Interviewer: The target is a DUF6953 family protein from Providencia, possibly a single domain of it.

Target sequence: MSIEVTEKYVALWLYNEVINTPFLYRDNAVKHIRALFGDDFIYTTKSGKLGISLKVMNEFRKINQRGIKWDHRKQGWKIS

Starting nanobody, numbered sequentially: QVQLVESGGGLVQPGGSLRLSCAASGFTISKALMSWVRQAPGEGFEWVSSIFSNGITADGDSAKGRFTTSRDDAKNTLYLQMSNLQPEDTGVYYCATLRPSPSRLILLSWGQGTQVTVSS

The predicted pose of the binder on its target:
């Protein structure tokens, strides 16, 4: 039994990883998203760096952000 | 052994409400990402909502604003409060844990489901 993967679910998965990891680097999250869900949820920058798609990030931002923080210097999420 | 048992479904008129329950055994639901999924007649499965270990919920598009997911950790039981039900909400509702795979979410653990029928 299976369900089609959506941006909402990938965002939910990302949120679950953030709350269960002391610090989650975005670059590691990108690699896991590609491996688990495929290329439809990532994008490539002009410099060739991988990122999380805007649709996934828009859904992620809709989930409650209290208790987590973005660390700009390390480029990742931490529990606060 | 993991077991999930859904209950609380039934026949309601459009606009009505139902509260679904999912009794879990063999694991602690407060430590898992628990989900509600549903299957309409002749259709595939649809993600309805999930609750994270920290108690925060996320809803699918069809459930937004009408359904509330909660859990009772002492009873190891998951709930789905449904309001303003419409005929398109008709289907079998399952509580589940999900495993991601490329392009698909695999239902890893689920119960027998509970039927919700919305009809005038």
């Amino acid at each position: 039994m299976s369900i089609e993967v959506t941006e909402k679910y990938v965002a939910l998965w990302l949120y679950n990883e953030v709350i269960n990891t002391p610090f989650l680097y975005r670059d590691n999250a990108v690699k896991h998203i590609r491996a688990l869900f495929g290329d439809d949820f990532i994008y490539t920058t002009k410099s060739g760096k991988l990122g999380i798609s805007l649709k996934v990030m828009n859904e992620f931002r809709k989930i409650n952000q209290r208790g987590i923080k973005w660390d700009h210097r390390k480029q990742g999420w931490k529990i606060s | 052994q993991v077991q999930l048992v859904e209950s609380g479904g039934g026949l309601v008129q459009p606009g009505g409400s139902l509260r679904l329950s999912c009794a879990a055994s063999g694991f602690t639901i407060s430590k898992a990402l628990m989900s509600w999924v549903r299957q309409a007649p002749g259709e595939g499965f649809e993600w309805v909502s999930s609750i994270f270990s920290n108690g925060i919920t996320a809803d699918g598009d069809s459930a937004k604003g009408r359904f509330t997911t909660s859990r009772d950790d002492a009873k190891n039981t998951l709930y789905l409060q449904m309001s303003n039900l419409q005929p398109e909400d008709t289907g079998v509702y399952y509580c589940a844990t999900l495993r991601p795979s490329p392009s698909r979410l695999i239902l890893l653990s689920w119960g027998q489901g509970t039927q919700v029928t919305v009809s005038s």

Designer: Every structure and outcome here is a computed prediction, untested by experiment.

Interviewer: The first round makes L107I in the binder's CDR3. What happens?

Designer: It comes out behind the starting design in the prediction. Isoleucine moves the side chain's branch closer to the backbone, but neither version has a reliable placement on the target, so contacts cannot explain the loss.

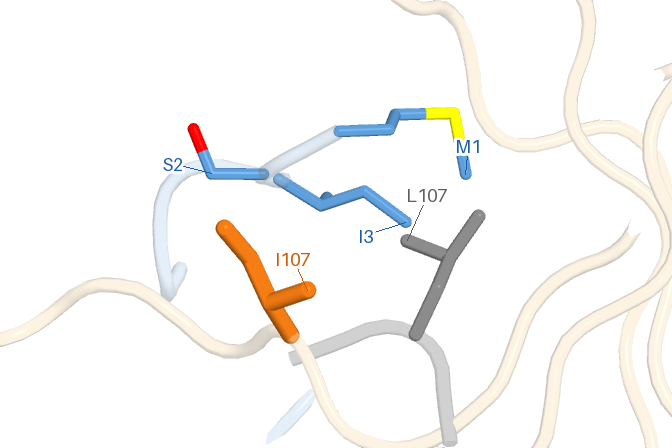
L107I near target Met1, Ser2 and Ile3, with the old side chain gray, the new one orange and target residues blue. The close-ups each come from a single predicted structure, whose polar contacts are dashed; some don't hold up in repeat predictions, and the text doesn't count them.

Interviewer: What about I56K in CDR2, with P100I and L107P in CDR3?

Designer: The prediction is about level. Adding a charge and relocating a proline still leaves the binding arrangement uncertain, and the starting design stays.

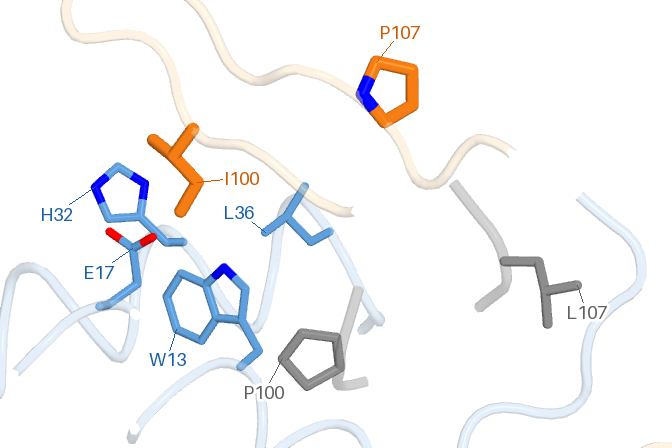
P100I and L107P overlaid near target Trp13, Glu17, His32 and Leu36.

Interviewer: And S50M with D59E, both in CDR2?

Designer: That pair falls behind. Both side chains grow longer, but there are no trustworthy contacts to interpret.

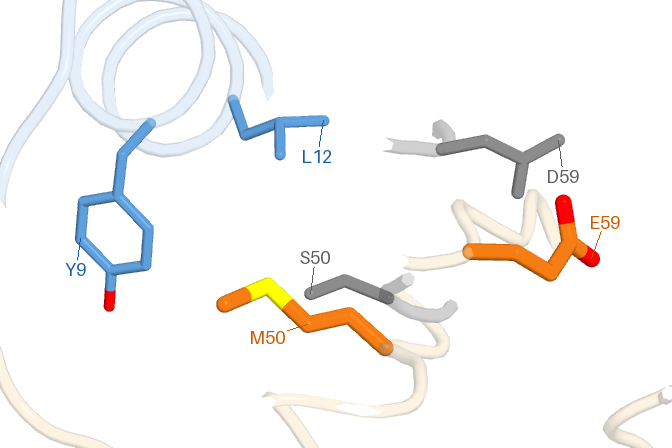
S50M and D59E beside target Tyr9 and Leu12.

Interviewer: Next come L33Y in CDR1, F52L in CDR2 and P100E in CDR3.

Designer: They finish roughly even with the start and are not kept. The placement remains unresolved, and individual effects could be masking one another.

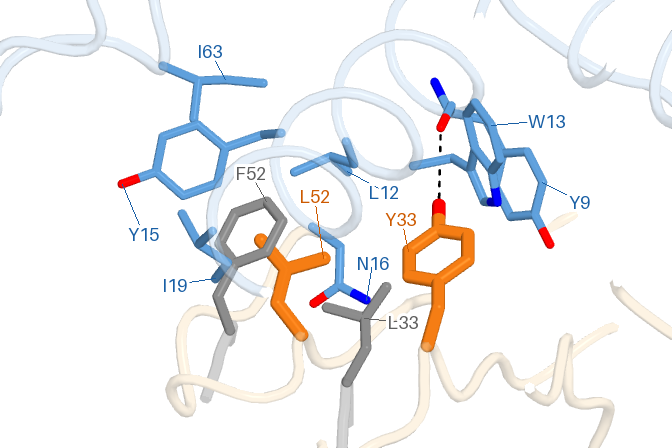
F52L and L33Y near target Tyr9, Leu12, Tyr15 and Asn16.

Interviewer: What does I56V do alone?

Designer: It comes out ahead in the prediction and becomes the best design so far. The nanobody now has a credible placement, with its Val56 against target Tyr15 and Asn64. Valine is one carbon smaller than isoleucine and may fit more easily beside that ring.

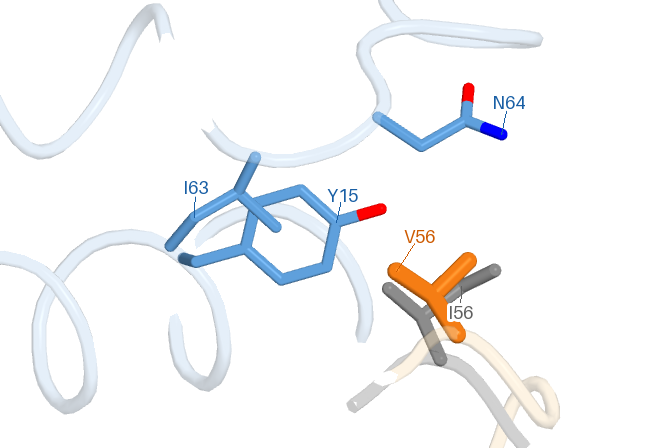
I56V with target Tyr15, Ile63 and Asn64.

Interviewer: Building on Val56, how do P102D, L105A and I106R fare in CDR3?

Designer: They land far behind. The original residues make only light contact: binder Pro102 with target Ala35 and Leu36, Leu105 with Ser2, Ile3 and Val5, and Ile106 with Met1, Ser2 and Tyr9. Afterwards the placement is uncertain. Adding charges and trimming a leucine may suit this largely nonpolar surface poorly.

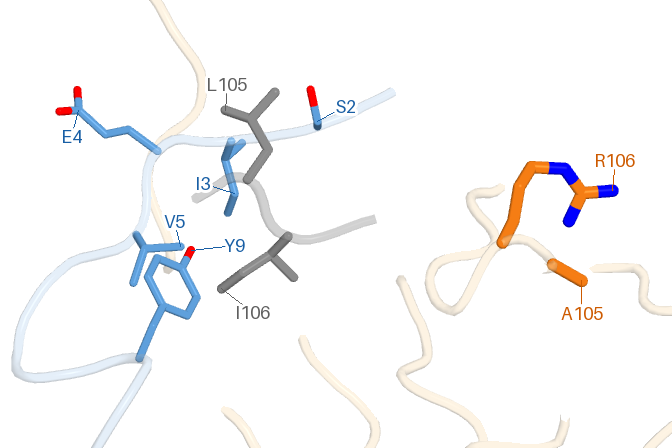
I106R and L105A overlaid near target Ser2, Ile3, Val5 and Tyr9.

Interviewer: And the single substitution P100K?

Designer: The prediction puts it behind. Binder Pro100 rests against target Trp13, Leu36 and Phe37, while the lysine version has no dependable placement. A compact, rigid ring probably suits that hydrophobic patch better than a flexible, charged chain.

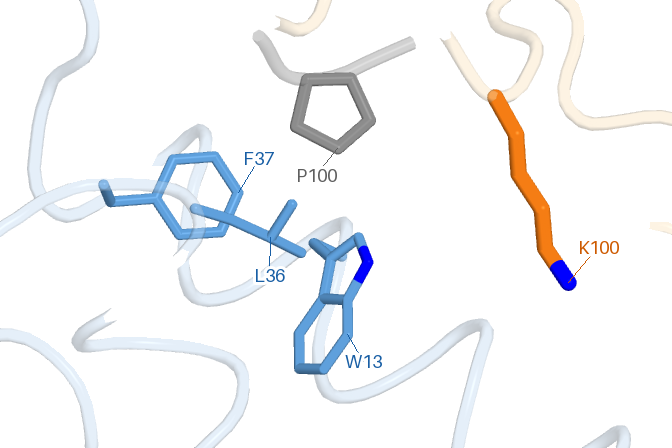
P100K overlaid beside target Trp13, Leu36 and Phe37.

Interviewer: How about L33F with R104M in CDR3?

Designer: They come out far behind. Binder Leu33 lies against target Asn16, and Arg104 grazes Ile3, Glu4, Val5 and Leu36. The variant no longer docks convincingly. The added bulk or the lost charge could be responsible.

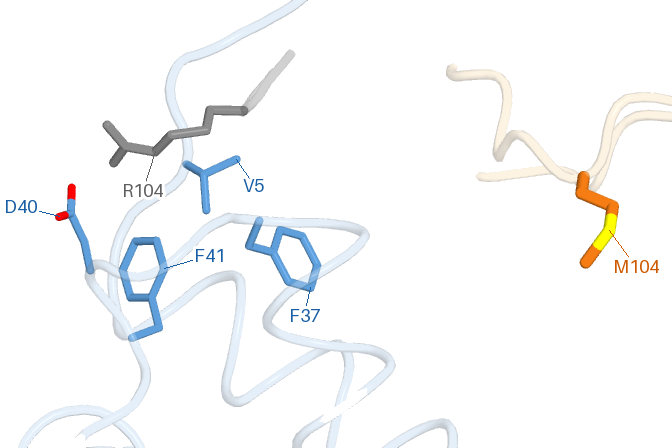
R104M overlaid near target Val5, Phe37, Asp40 and Phe41.

Interviewer: What if P100V comes with I106V?

Designer: It is about a tie, so the I56V design stays. Binder Val100 only brushes target Trp13, Asn16 and Glu17, while Val106 leaves the target's N-terminal region for Trp13 and Leu36. One hydrophobic residue seems to take over part of the patch that the other vacates.

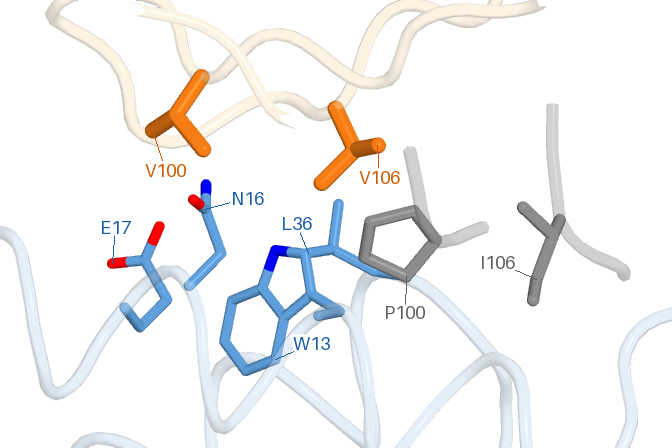
I106V and P100V overlaid near target Trp13, Asn16, Glu17 and Leu36.

Interviewer: Now F52M, with L98F and L105F in CDR3?

Designer: This set ends up behind. Binder Phe52 covers target Leu12, Tyr15, Asn16, Ile19 and Ile63, and Leu98 meets Tyr9. All the replacements are hydrophobic, yet the placement becomes unreliable, which suggests that shape matters too.

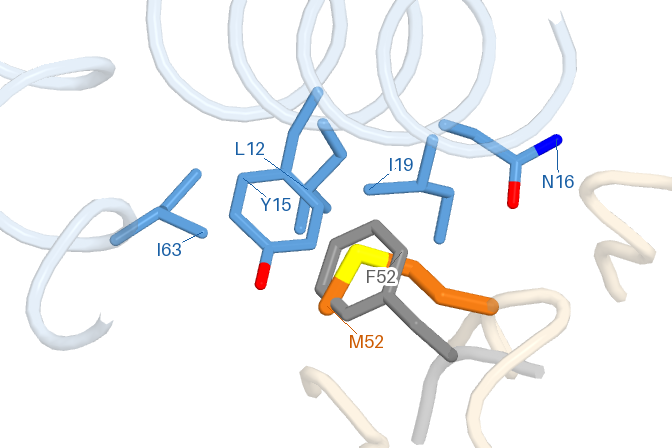
F52M among target Leu12, Tyr15, Asn16, Ile19 and Ile63.

Interviewer: And F52Y with L108A in CDR3?

Designer: They trail by a wide margin, with no clear docking. Tyrosine brings a hydroxyl to the mostly hydrophobic site of binder Phe52, and alanine removes most of the Leu108 side chain that meets target Ile3. Either could be costly.

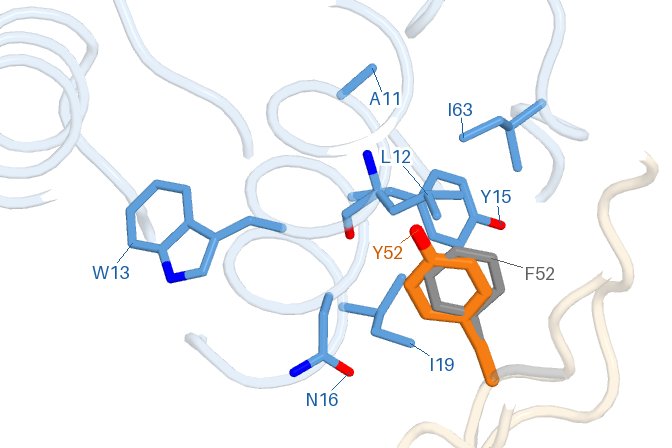
F52Y overlaid near target Leu12, Tyr15, Asn16 and Ile19.

Interviewer: What comes of L33H, F52N and L105N?

Designer: The prediction leaves them far behind. Three hydrophobic binder residues turn polar, and the placement dissolves into uncertainty. Burying polar groups without hydrogen-bond partners is unfavorable, which may be the trouble for binder Asn52 near target Leu12 and Ile19.

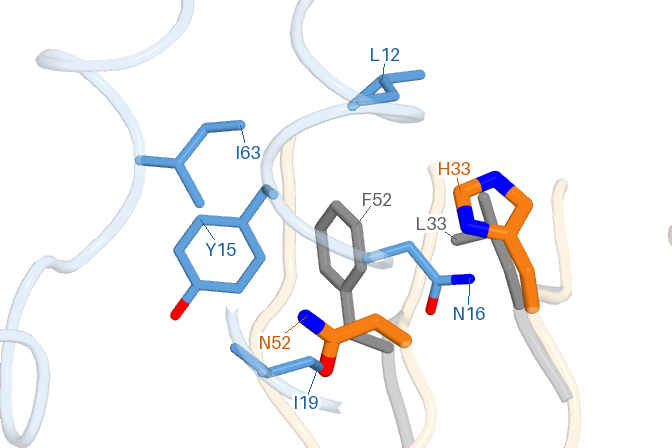
F52N and L33H overlaid near target Leu12, Tyr15, Asn16 and Ile19.

Interviewer: How does F52L do with S103G in CDR3?

Designer: It comes out far ahead, and the pair joins the best design so far. Binder Leu52 keeps target Leu12, Tyr15, Asn16 and Ile19, giving up Ile63. Where Ser103 has no consistent contact, Gly103 forms a backbone-to-backbone hydrogen bond with target Phe37, perhaps because glycine permits a turn that serine resists.

Elsewhere, binder Ala58 gains contact with target Leu12 and Leu98 with Ile3, and Asp59 gains a backbone hydrogen bond with Lys8. Binder Leu33 loosens from target Asn16, and Trp47 from Leu12. With so much shifting, neither substitution can take sole credit.

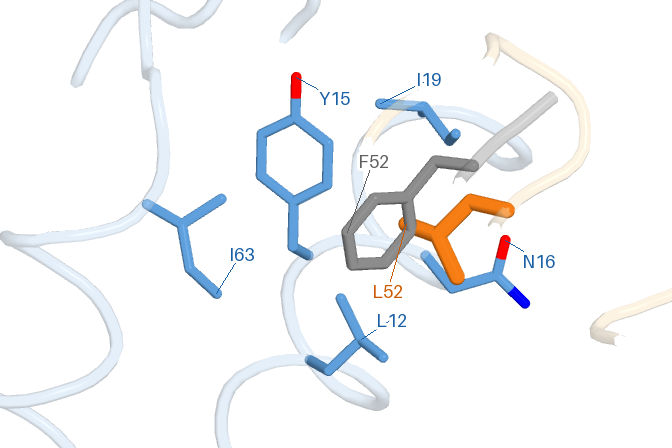
F52L among target Leu12, Tyr15, Asn16, Ile19 and Ile63.

Interviewer: From there, what about L33I and S50R?

Designer: They drop far behind. Binder Leu33 just reaches target Tyr9 and Asn16, and Ser50 skims Tyr9 and Leu12. The variant cannot be placed reliably, possibly because a long, charged arginine crowds the space a serine occupies.

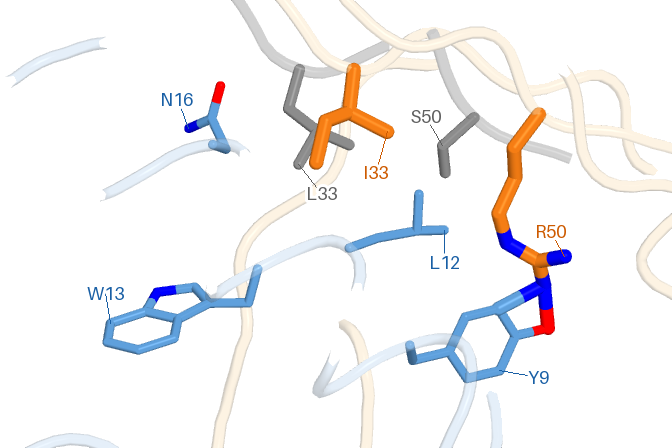
S50R and L33I near target Tyr9, Leu12, Trp13 and Asn16.

Interviewer: And I29L with L33E, both in CDR1?

Designer: These come out ahead and are carried forward. Binder Glu33 lies against target Tyr9 and hydrogen-bonds to it, which leucine's side chain cannot do. A carboxylate is a good partner for a tyrosine hydroxyl, so this plausibly outweighs the contacts lost by binder Asn54 with target Ile19 and Leu98 with Tyr9. Position 29 has no lasting target contact either way, though it could act indirectly.

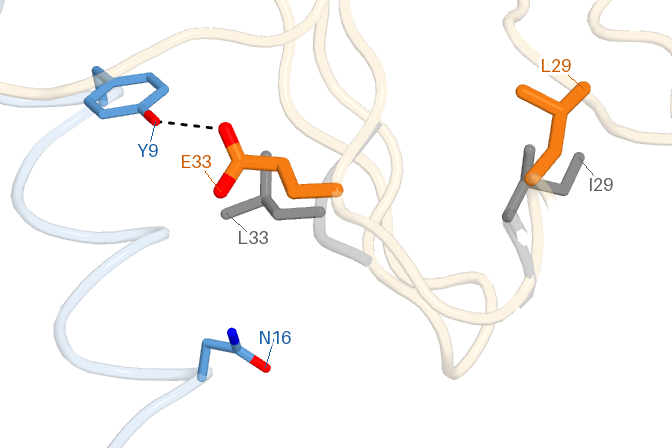
L33E and I29L with target Tyr9 and Asn16.

Interviewer: What happens with S50N, plus S101G and R104K in CDR3?

Designer: The prediction places them far behind. Binder Arg104 hydrogen-bonds to target Ser2, including its backbone, and leans on Ser2 and Ile3, whereas Lys104 merely lies against Ser2. Gly101 loses Ser101's backbone hydrogen bond with target Leu36, and binder Glu33 no longer nestles against Tyr9.

Binder Asn50 does press on target Leu12, and Phe45 and Leu105 reach Ile3, but that apparently fails to compensate. Lysine keeps arginine's charge without its broad hydrogen-bonding group.

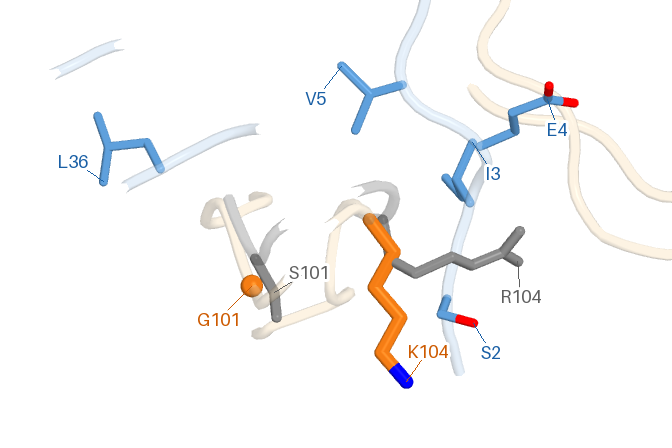
R104K and S101G near target Ser2, Ile3, Glu4 and Leu36.

Interviewer: How about S53P in CDR2, with P102N and L107P?

Designer: The trio comes out ahead and is kept. Binder position 53 stays off the target, and Asn102 grazes only Leu36, where proline skims Ala35 through Gly38. Pro107 still meets target Met1 but gives up leucine's backbone hydrogen bond there and its contact with Ile3.

Binder Gly103 switches its backbone bond from target Phe37 to Leu36, while Ser101 loses its own. Binder Leu105 replaces Leu98 against target Ile3, and Ile106 settles against Ser2. The prolines may steady useful loop shapes, but the contacts alone do not explain the gain.

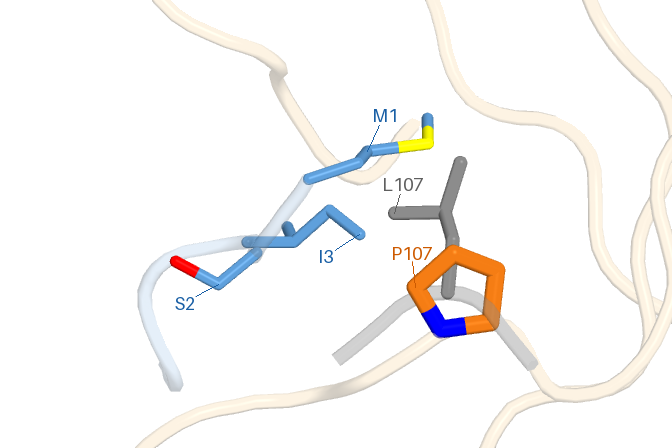
L107P beside target Met1, Ser2 and Ile3.

Interviewer: Which design is best overall?

Designer: That one, combining I29L, L33E, F52L, S53P, I56V, P102N, S103G and L107P. It is far ahead of the start in the prediction, with a confidently modelled interface.

Final sequence: QVQLVESGGGLVQPGGSLRLSCAASGFTLSKAEMSWVRQAPGEGFEWVSSILPNGVTADGDSAKGRFTTSRDDAKNTLYLQMSNLQPEDTGVYYCATLRPSNGRLIPLSWGQGTQVTVSS

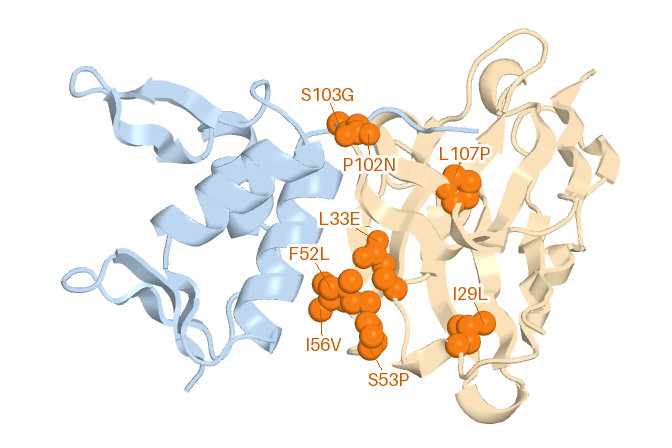
The final complex, with the target pale blue, the binder pale orange and side chains that differ from the start as orange spheres.

Interviewer: So what does this target want from a binder?

Designer: Along the target's helical face, the predictions favor modest hydrophobic side chains: binder Leu52 against Leu12, Tyr15 and Asn16, Val56 against Tyr15, and Ala58 against Leu12. Polar residues fit where they have partners, with binder Glu33 hydrogen-bonded to target Tyr9, Asn54 to Tyr15, and framework Asp61 forming a salt bridge with Lys8.

In CDR3, they favor compact Pro100 against target Leu36 and Phe37, and flexible Gly103 bonding to the Leu36 backbone. The target's N-terminal stretch takes hydrogen bonds from binder Arg104 at Ser2 and from the Leu105 backbone at Ile3, with that leucine also covering Ile3, Val5 and Tyr9. Binder Ile106 and Pro107 add nonpolar contact, as do framework Val37, Phe45, Trp47 and Trp110.

The predictions argue against lysine at binder position 100 and, in the first design, isoleucine at 107. More tentatively, since these come in combinations, they discourage polar residues at 52, larger ones at 50, and replacing Arg104 or Leu105.